# A nanobody against a HepT family RNase toxin

Our target is a HepT family RNase toxin from a type VII toxin-antitoxin system of Marinimicrobium, possibly one domain of it: MRLELYLQETATQAEKHRRLLKSAATRLENGSLSELEQQGVLHSLQVIIENAIGKARHLLKANNQTVPVSAYDVITAATENNILPKDQSSEWAAVIGLRNRIVHDYLNVDFAVIEGLMKEKRYSLVLDFLTKKETA

Our starting binder is a nanobody of 113 residues: QVQLQESGGGLVQPGGSLRLSCAASGTGVFSFLLGWYRQAPGKERELVASISFGGSTKYAESVEGRFTISRDNVKNTLYLQMNSLKPEDTAMYYCRDLLWDSWGQGTQVTVSS

Structure prediction before any mutation:
């Protein structure tokens, strides 16, 4: 797939997840989520984080950079190459940790923790990167 | 996987102060939600304070106004400033990453005359 088409599709999928996550965050302000809605939130969070790692990998490759194996190292390289803002490095590390927790043991994730990050809109950093128009 | 190490506990007189620290090490970093818990002899472990990545805090009623939780997201360190200590604050204090359900080994705080 050409890079431009990949980026367009990635941004389109990100806007779908933005709508879903915003709706869930609004429901949390006024109540709670059903078990089904909770699983939808976990799924959307996993997908957008995985897609962000993938986007960063593609941009590093397009910029003739070594593409690291680990997700943490990909994010580090992306900040060093101005693909991601340097002042977001610690937040991106927490984002990777969230995805790793969801993937490894979603049944034991305390959803109250997820509710907190939803209320603070911590998913917005990921969606903003996915929808950012790239000028490289 | 976050490895957690508490420090700063000790023996202090009533009315005194202590500052607890918790460092994250290894390949992980602190998650979006962190907390301090304590366990007095013969009691269940209880939440003392929690703090989000953005700095939103929650305190147990028994410590509100006396304890302050803070975090340094760059240094990957969690703190608990404990002022106006009382004998009832005597407990083993644990830091916890609530996302990973990870606990440190604990640091003892003893408040006695």
């Amino acid at each position: 797939m050409r890079l431009e088409l990949y980026l367009q599709e990635t941004a389109t999928q990100a806007e779908k997840h933005r709508r879903l996550l915003k709706s869930a965050a609004t429901r949390l302000e006024n109540g709670s989520l059903s078990e089904l809605e909770q699983q939808g939130v976990l799924h959307s969070l996993q997908v957008i984080i995985e897609n962000a790692i993938g986007k960063a990998r593609h941009l590093l490759k397009a910029n003739n950079q070594t593409v690291p194996v680990s997700a943490y190292d990909v994010i580090t390289a992306a900040t060093e190459n101005n693909i991601l803002p340097k002042d977001q490095s610690s937040e991106w590390a927490a984002v990777i940790g969230l995805r790793n927790r969801i993937v490894h043991d979603y049944l034991n994730v305390d959803f109250a923790v997820i509710e907190g990050l939803m209320k603070e809109k911590r998913y917005s950093l990921v969606l903003d990167f996915l929808t950012k128009k790239e000028t490289a | 996987q976050v490895q957690l190490q508490e420090s700063g506990g000790g023996l202090v007189q009533p009315g005194g102060s202590l500052r607890l620290s918790c460092a994250a090490s290894g390949t992980g970093v602190f998650s979006f939600l962190l907390g301090w818990y304590r366990q007095a002899p013969g009691k269940e472990r209880e939440l003392v304070a929690s703090i989000s990545f953005g700095g939103s805090t929650k305190y147990a009623e028994s410590v509100e106004g006396r304890f302050t939780i803070s975090r340094d997201n760059v240094k990957n360190t969690l703190y608990l400033q404990m002022n106006s200590l009382k004998p009832e604050d005597t407990a083993m204090y644990y830091c916890r990453d609530l996302l990973w359900d990870s606990w440190g080994q604990g640091t003892q705080v003893t408040v006695s005359s």

The site is mostly helical, taking in target residues from S90 to R101 and from A112 to R122, with a loop between them that carries D105 and D110. Numbering runs sequentially along each chain and follows no antibody scheme. Every structure and every effect we discuss comes from computed predictions, and none is measured.

Each design makes one replacement in the parent sequence, meaning the best design so far.

## Backbone contacts in CDR2 and CDR3

It is G54Y that we evaluate first, and the result is predicted to bind far more loosely than the parent sequence. Binder G54, in CDR2, makes a backbone hydrogen bond to target E120. With tyrosine there, no reliable pose emerges. Glycine allows close approaches and unusual backbone angles, and a large ring may interfere with either.

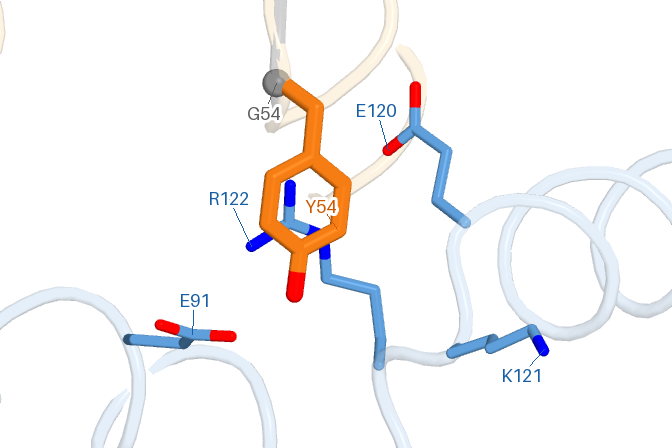
G54Y laid onto the parent's pose near target E91, E120, K121 and R122, with the old side chain gray, the new one orange and target residues blue. Each close-up shows one of several predicted models, with close polar atoms joined by dashes; the discussion ignores those that don't recur across predictions.

G54P, at the same spot, strongly disfavors predicted binding. Again the complex cannot be placed with confidence. Proline is much smaller than tyrosine, but it restricts the backbone and has no amide hydrogen, so it plausibly disrupts the geometry of the bond to target E120.

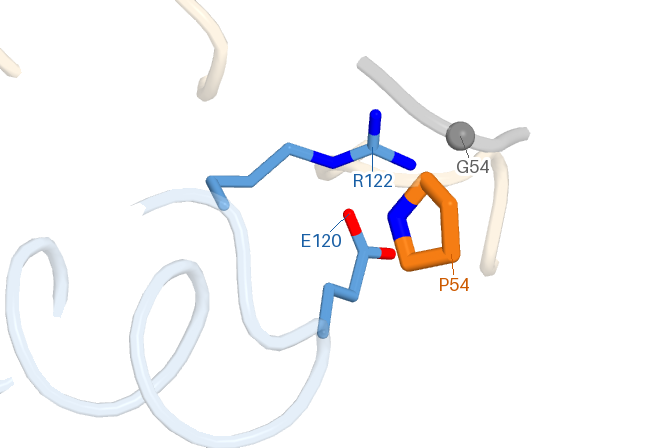
G54P laid onto the parent's pose beside target E120 and R122.

As a result of L99P, in CDR3, much predicted affinity is lost. Binder L99 rests against target L98, R101 and V113, and its backbone hydrogen-bonds to R101. The proline variant has no dependable pose. Its ring probably costs both the reach of the leucine and the backbone shape behind that bond.

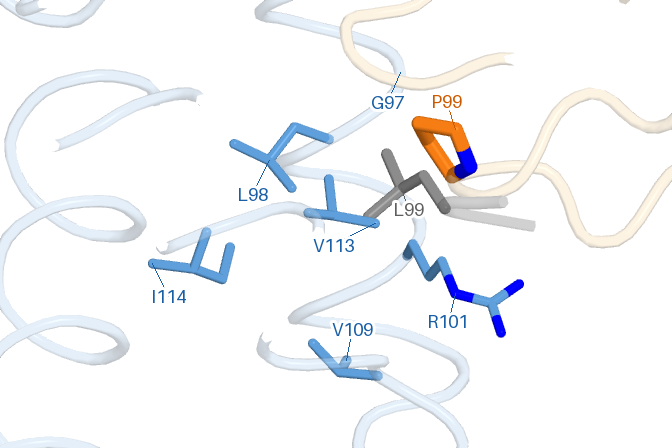
L99P with target G97, L98, R101 and V113.

Predicted binding by the G54L variant trails far behind the parent's. Where glycine bonds to target E120, leucine leaves the pose uncertain. An aromatic, a cyclic and an aliphatic side chain now give the same answer, which suggests that this position needs glycine's small size or its backbone freedom.

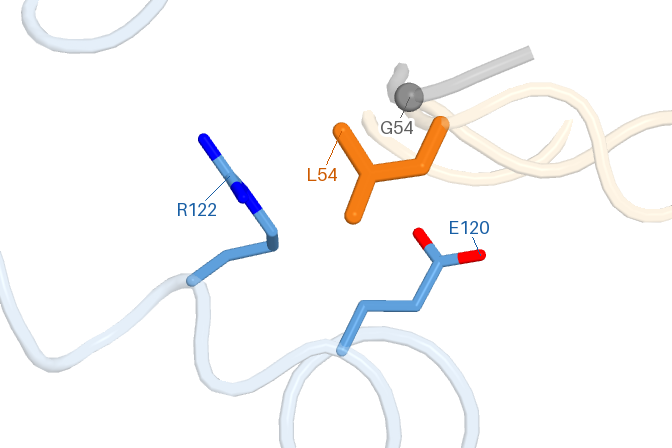
G54L next to target E120 and R122.

In the L99I variant, the binder's modelled hold on the target is weaker. Isoleucine keeps the backbone bond to target R101 and the contact with V113, but no longer packs against L98 or R101. Binder W100 also loses its contact with R101, while binder F32 picks up target E91. Isoleucine branches closer to the backbone than leucine does, so shape appears to matter beyond hydrophobicity. We still have the starting sequence as parent.

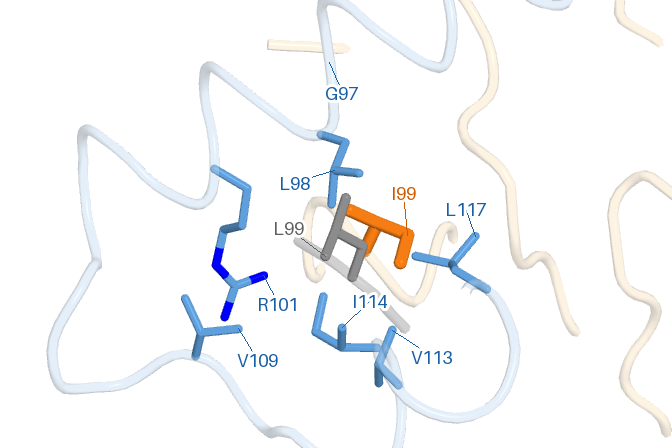
L99I among target L98, R101, V113 and L117.

## Side chains facing target E120, V113 and S90

Next we evaluate S56R, and this binder is predicted to be about as tight as the parent. Binder S56, in CDR2, only grazes target E120, and arginine does the same. Opposite charges could pair here, but no salt bridge appears, and the parent keeps its serine.

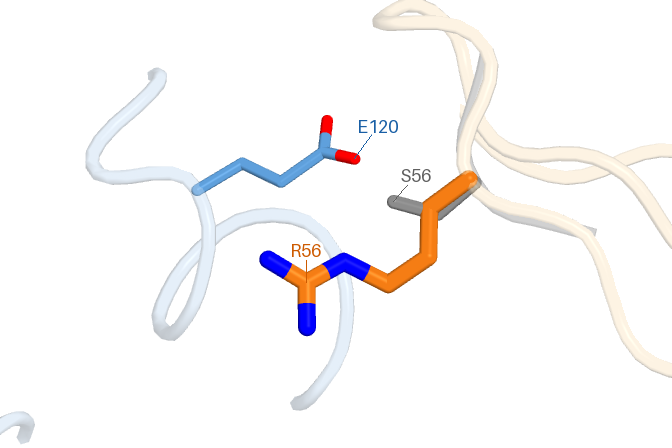
S56R and target E120.

L98W, within the binder's CDR3, heavily disfavors computed binding. The original leucine makes only a glancing contact with target V113, and the tryptophan variant finds no convincing pose. A light contact need not mean room to spare: a rigid double ring may fit poorly beside this part of the target.

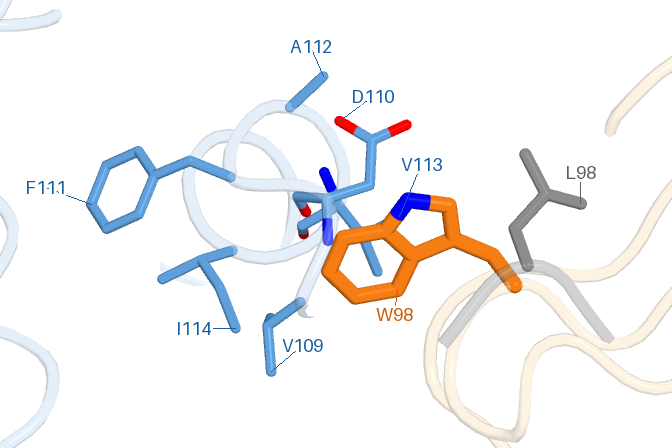
L98W laid onto the parent's pose near target D110, A112 and V113.

With F53I, in CDR2, predicted affinity falls. Binder F53 lies against target S90 and E91, whereas isoleucine leaves us without a trustworthy pose. Both side chains are hydrophobic, so the flat face of the ring may be what this surface prefers.

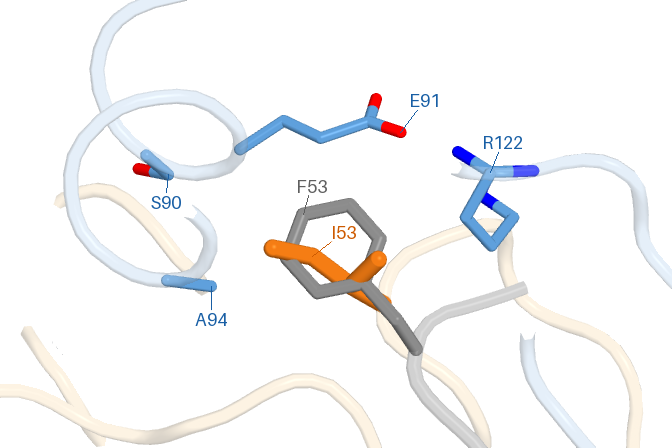
F53I with target S90, E91, A94 and R122.

Modelled binding by the L33E variant resembles that of the parent. Binder L33, in CDR1, packs against target V113, and glutamate keeps that contact. Its methylene groups can presumably stand in for part of the leucine while the charge stays exposed. With no clear gain, leucine stays.

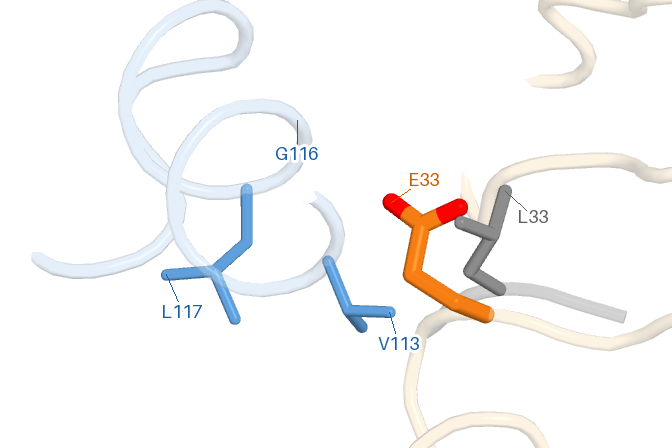
L33E facing target V113, G116 and L117.

In the F53W variant, the predicted hold on the target is stronger. Tryptophan retains phenylalanine's contacts with target S90 and E91 and extends to A94 and R122. Binder N73, in the framework, also gains a backbone hydrogen bond to target S90. The broader ring seems to span this helical patch more fully, and F53W joins the parent sequence.

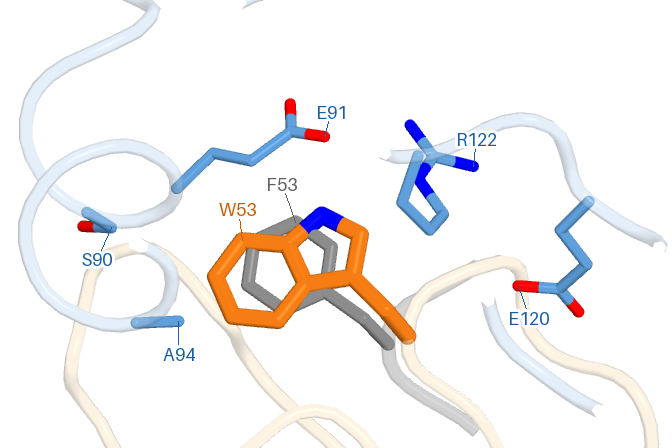
F53W against target S90, E91, A94 and R122.

Now it is W53K under evaluation, and the binder is expected to be far looser than our new parent. Tryptophan covers target S90, E91, A94 and R122, but lysine yields no settled pose. Although acidic E91 is nearby, a thin, flexible, charged chain apparently cannot do the work of an aromatic surface.

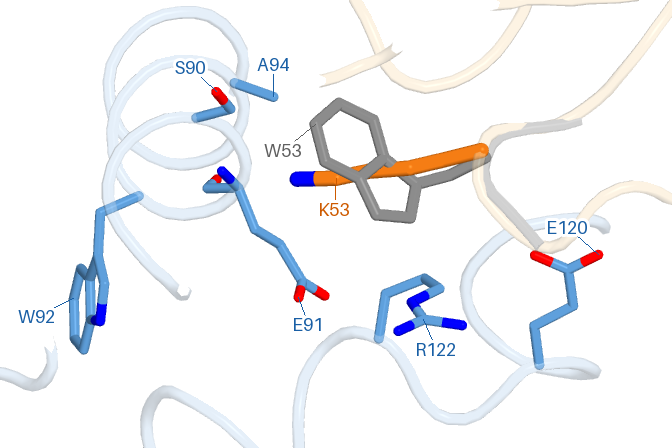
W53K laid onto the parent's pose near target S90, E91, A94 and R122.

## CDR3 and the flank of CDR2

L98R, in the binder's CDR3, strongly favors predicted binding. Leucine only brushes target V113, while arginine forms a salt bridge with target D110. Elsewhere, binder D101 gains a salt bridge with target R101 and binder L33 reaches target A112, although binder W100 loses touch with target N100.

Compare this with tryptophan at the same position. Both are large, but arginine is flexible and positive, which likely lets it reach the acidic loop and helps seat the rest of CDR3. We carry L98R forward alongside F53W.

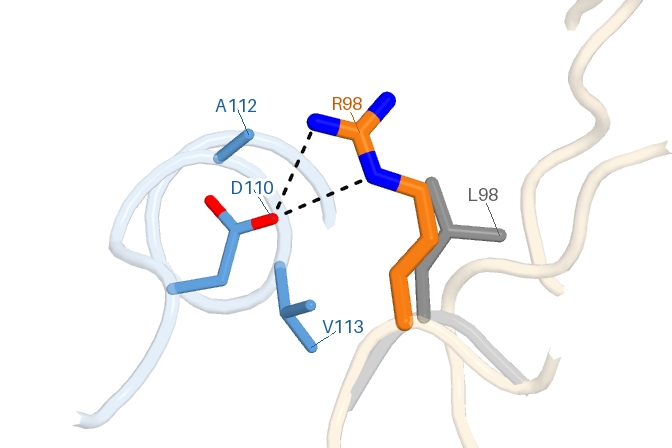
L98R with target D110, A112 and V113.

As a result of S56D, predicted affinity is neither clearly gained nor lost. Aspartate, like serine, hardly meets target E120. Since neither charge makes much difference here, position 56 probably sits at the exposed rim of the interface. Serine remains.

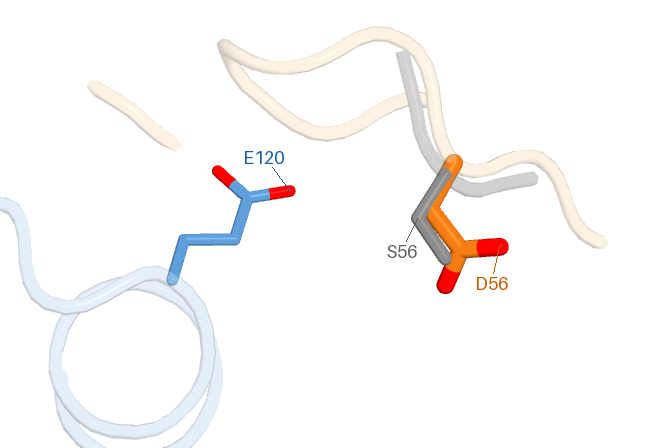
S56D and target E120.

Computed binding by the R96K variant surpasses that of the parent. Neither arginine nor lysine at this CDR3 position has a steady contact with the target, so the contacts do not explain the gain. An effect on the loop's own shape is possible, but that is conjecture. R96K enters the parent sequence.

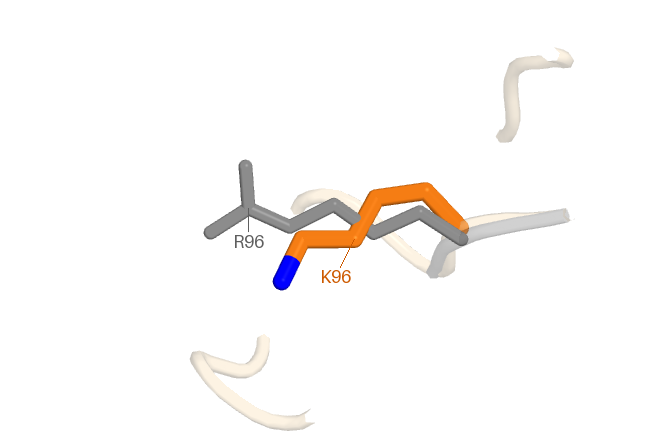
R96K, with no target residue close enough to be drawn.

In the S52R variant, the modelled hold on the target weakens. Binder S52, in CDR2, hydrogen-bonds to target E120. Arginine gives up that bond and instead lies against target G116 and E120, without forming a salt bridge. The short hydroxyl seems to be at the right distance, where a long side chain overshoots. We keep the serine.

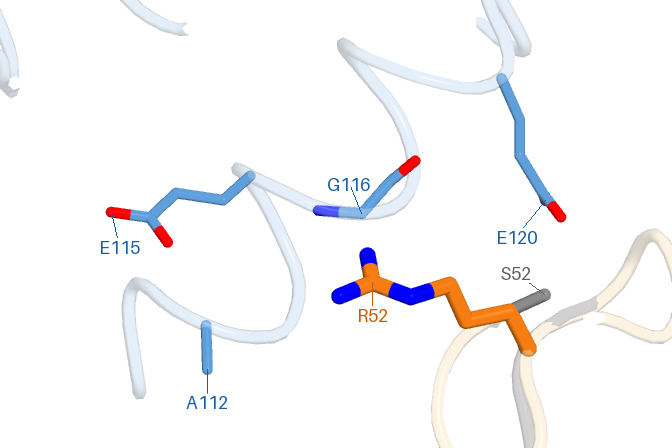
S52R near target A112, E115, G116 and E120.

## CDR1 and CDR2 against the helices

Here we evaluate L33V, and the predicted binder is looser than the parent. Binder L33 now touches both A112 and V113 of the target, and valine keeps only V113. Being shorter than either leucine or glutamate, it probably lacks the reach this position needs.

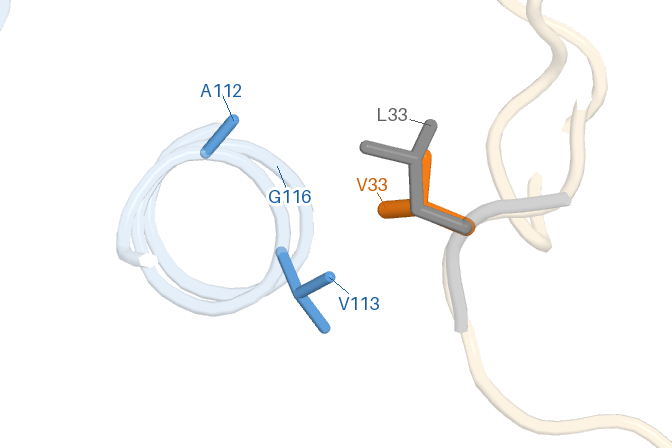
L33V beside target A112, V113 and G116.

L33F, also within CDR1, sharply disfavors predicted binding. Phenylalanine keeps target V113 and trades A112 for G116 and L117. Meanwhile binder F32 loses target L117, and binder R98 loses its salt bridge to target D110. Binder D101 also moves away from the like charge of target D105, but any relief is evidently too small to compensate. The ring appears to displace its neighbors, so extra contacts at one residue can cost the interface as a whole.

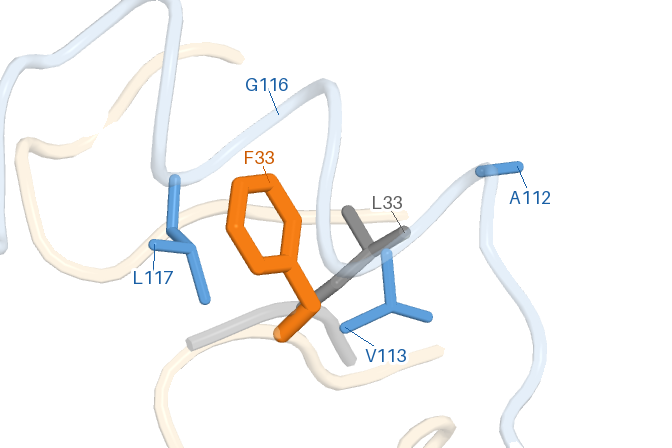
L33F with target A112, V113, G116 and L117.

As a result of W53A, a great deal of predicted affinity is lost. Tryptophan's packing against target S90, E91, A94 and R122 gives way to faint contacts with E120 and R122, and the bond from binder N73 to target S90 disappears.

The changes reach the other loops too. Binder W100 exchanges target R101 for G97, binder F32 picks up target V113, and binder D101 draws away from target D105. Together with isoleucine and lysine, alanine suggests that an aromatic ring here helps position the whole binder. The parent keeps its tryptophan.

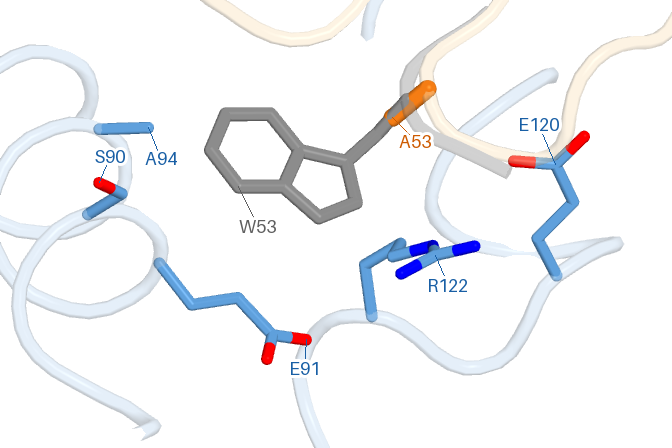
W53A near target S90, E91, A94, E120 and R122.

## The whole interface

The best design combines F53W, R96K and L98R: QVQLQESGGGLVQPGGSLRLSCAASGTGVFSFLLGWYRQAPGKERELVASISWGGSTKYAESVEGRFTISRDNVKNTLYLQMNSLKPEDTAMYYCKDRLWDSWGQGTQVTVSS

It is predicted to bind far better than the starting nanobody, and its interface is modelled with confidence.

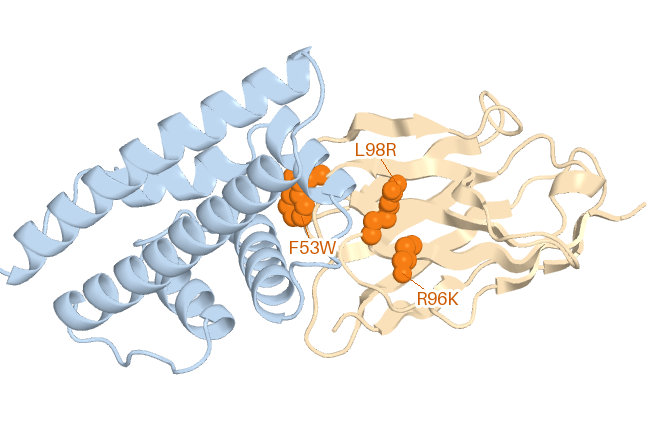
The whole final complex, with the target pale blue, the binder pale orange and the side chains that differ from the start as orange spheres.

So what does this target want? On its helices, the predictions favor a broad aromatic at binder position 53, with tryptophan the best tried, covering target S90, E91, A94 and R122. Binder F32 packs against target A94, V95, L98, L117 and R122, and binder V29 against A93 and A94, though neither is varied here.

At target E120, they favor small hydrogen-bonding partners, serine at binder 52 and glycine at 54. Binder 33 suits a medium-length side chain such as leucine, with glutamate tolerated in the earlier parent. Binder 56 accepts either charge without benefit.

In CDR3, they favor arginine at 98 to pair with target D110, and leucine at 99 to pack against target L98 and R101. Binder W100 and D101 also engage target R101, although D101 sits close to acidic target D105. Lysine is preferred to arginine at 96, for reasons the contacts leave open.

The predictions argue against bulk or proline at binder 54, a non-aromatic side chain at 53, arginine at 52, valine or phenylalanine at 33, tryptophan at 98, and proline or isoleucine at 99.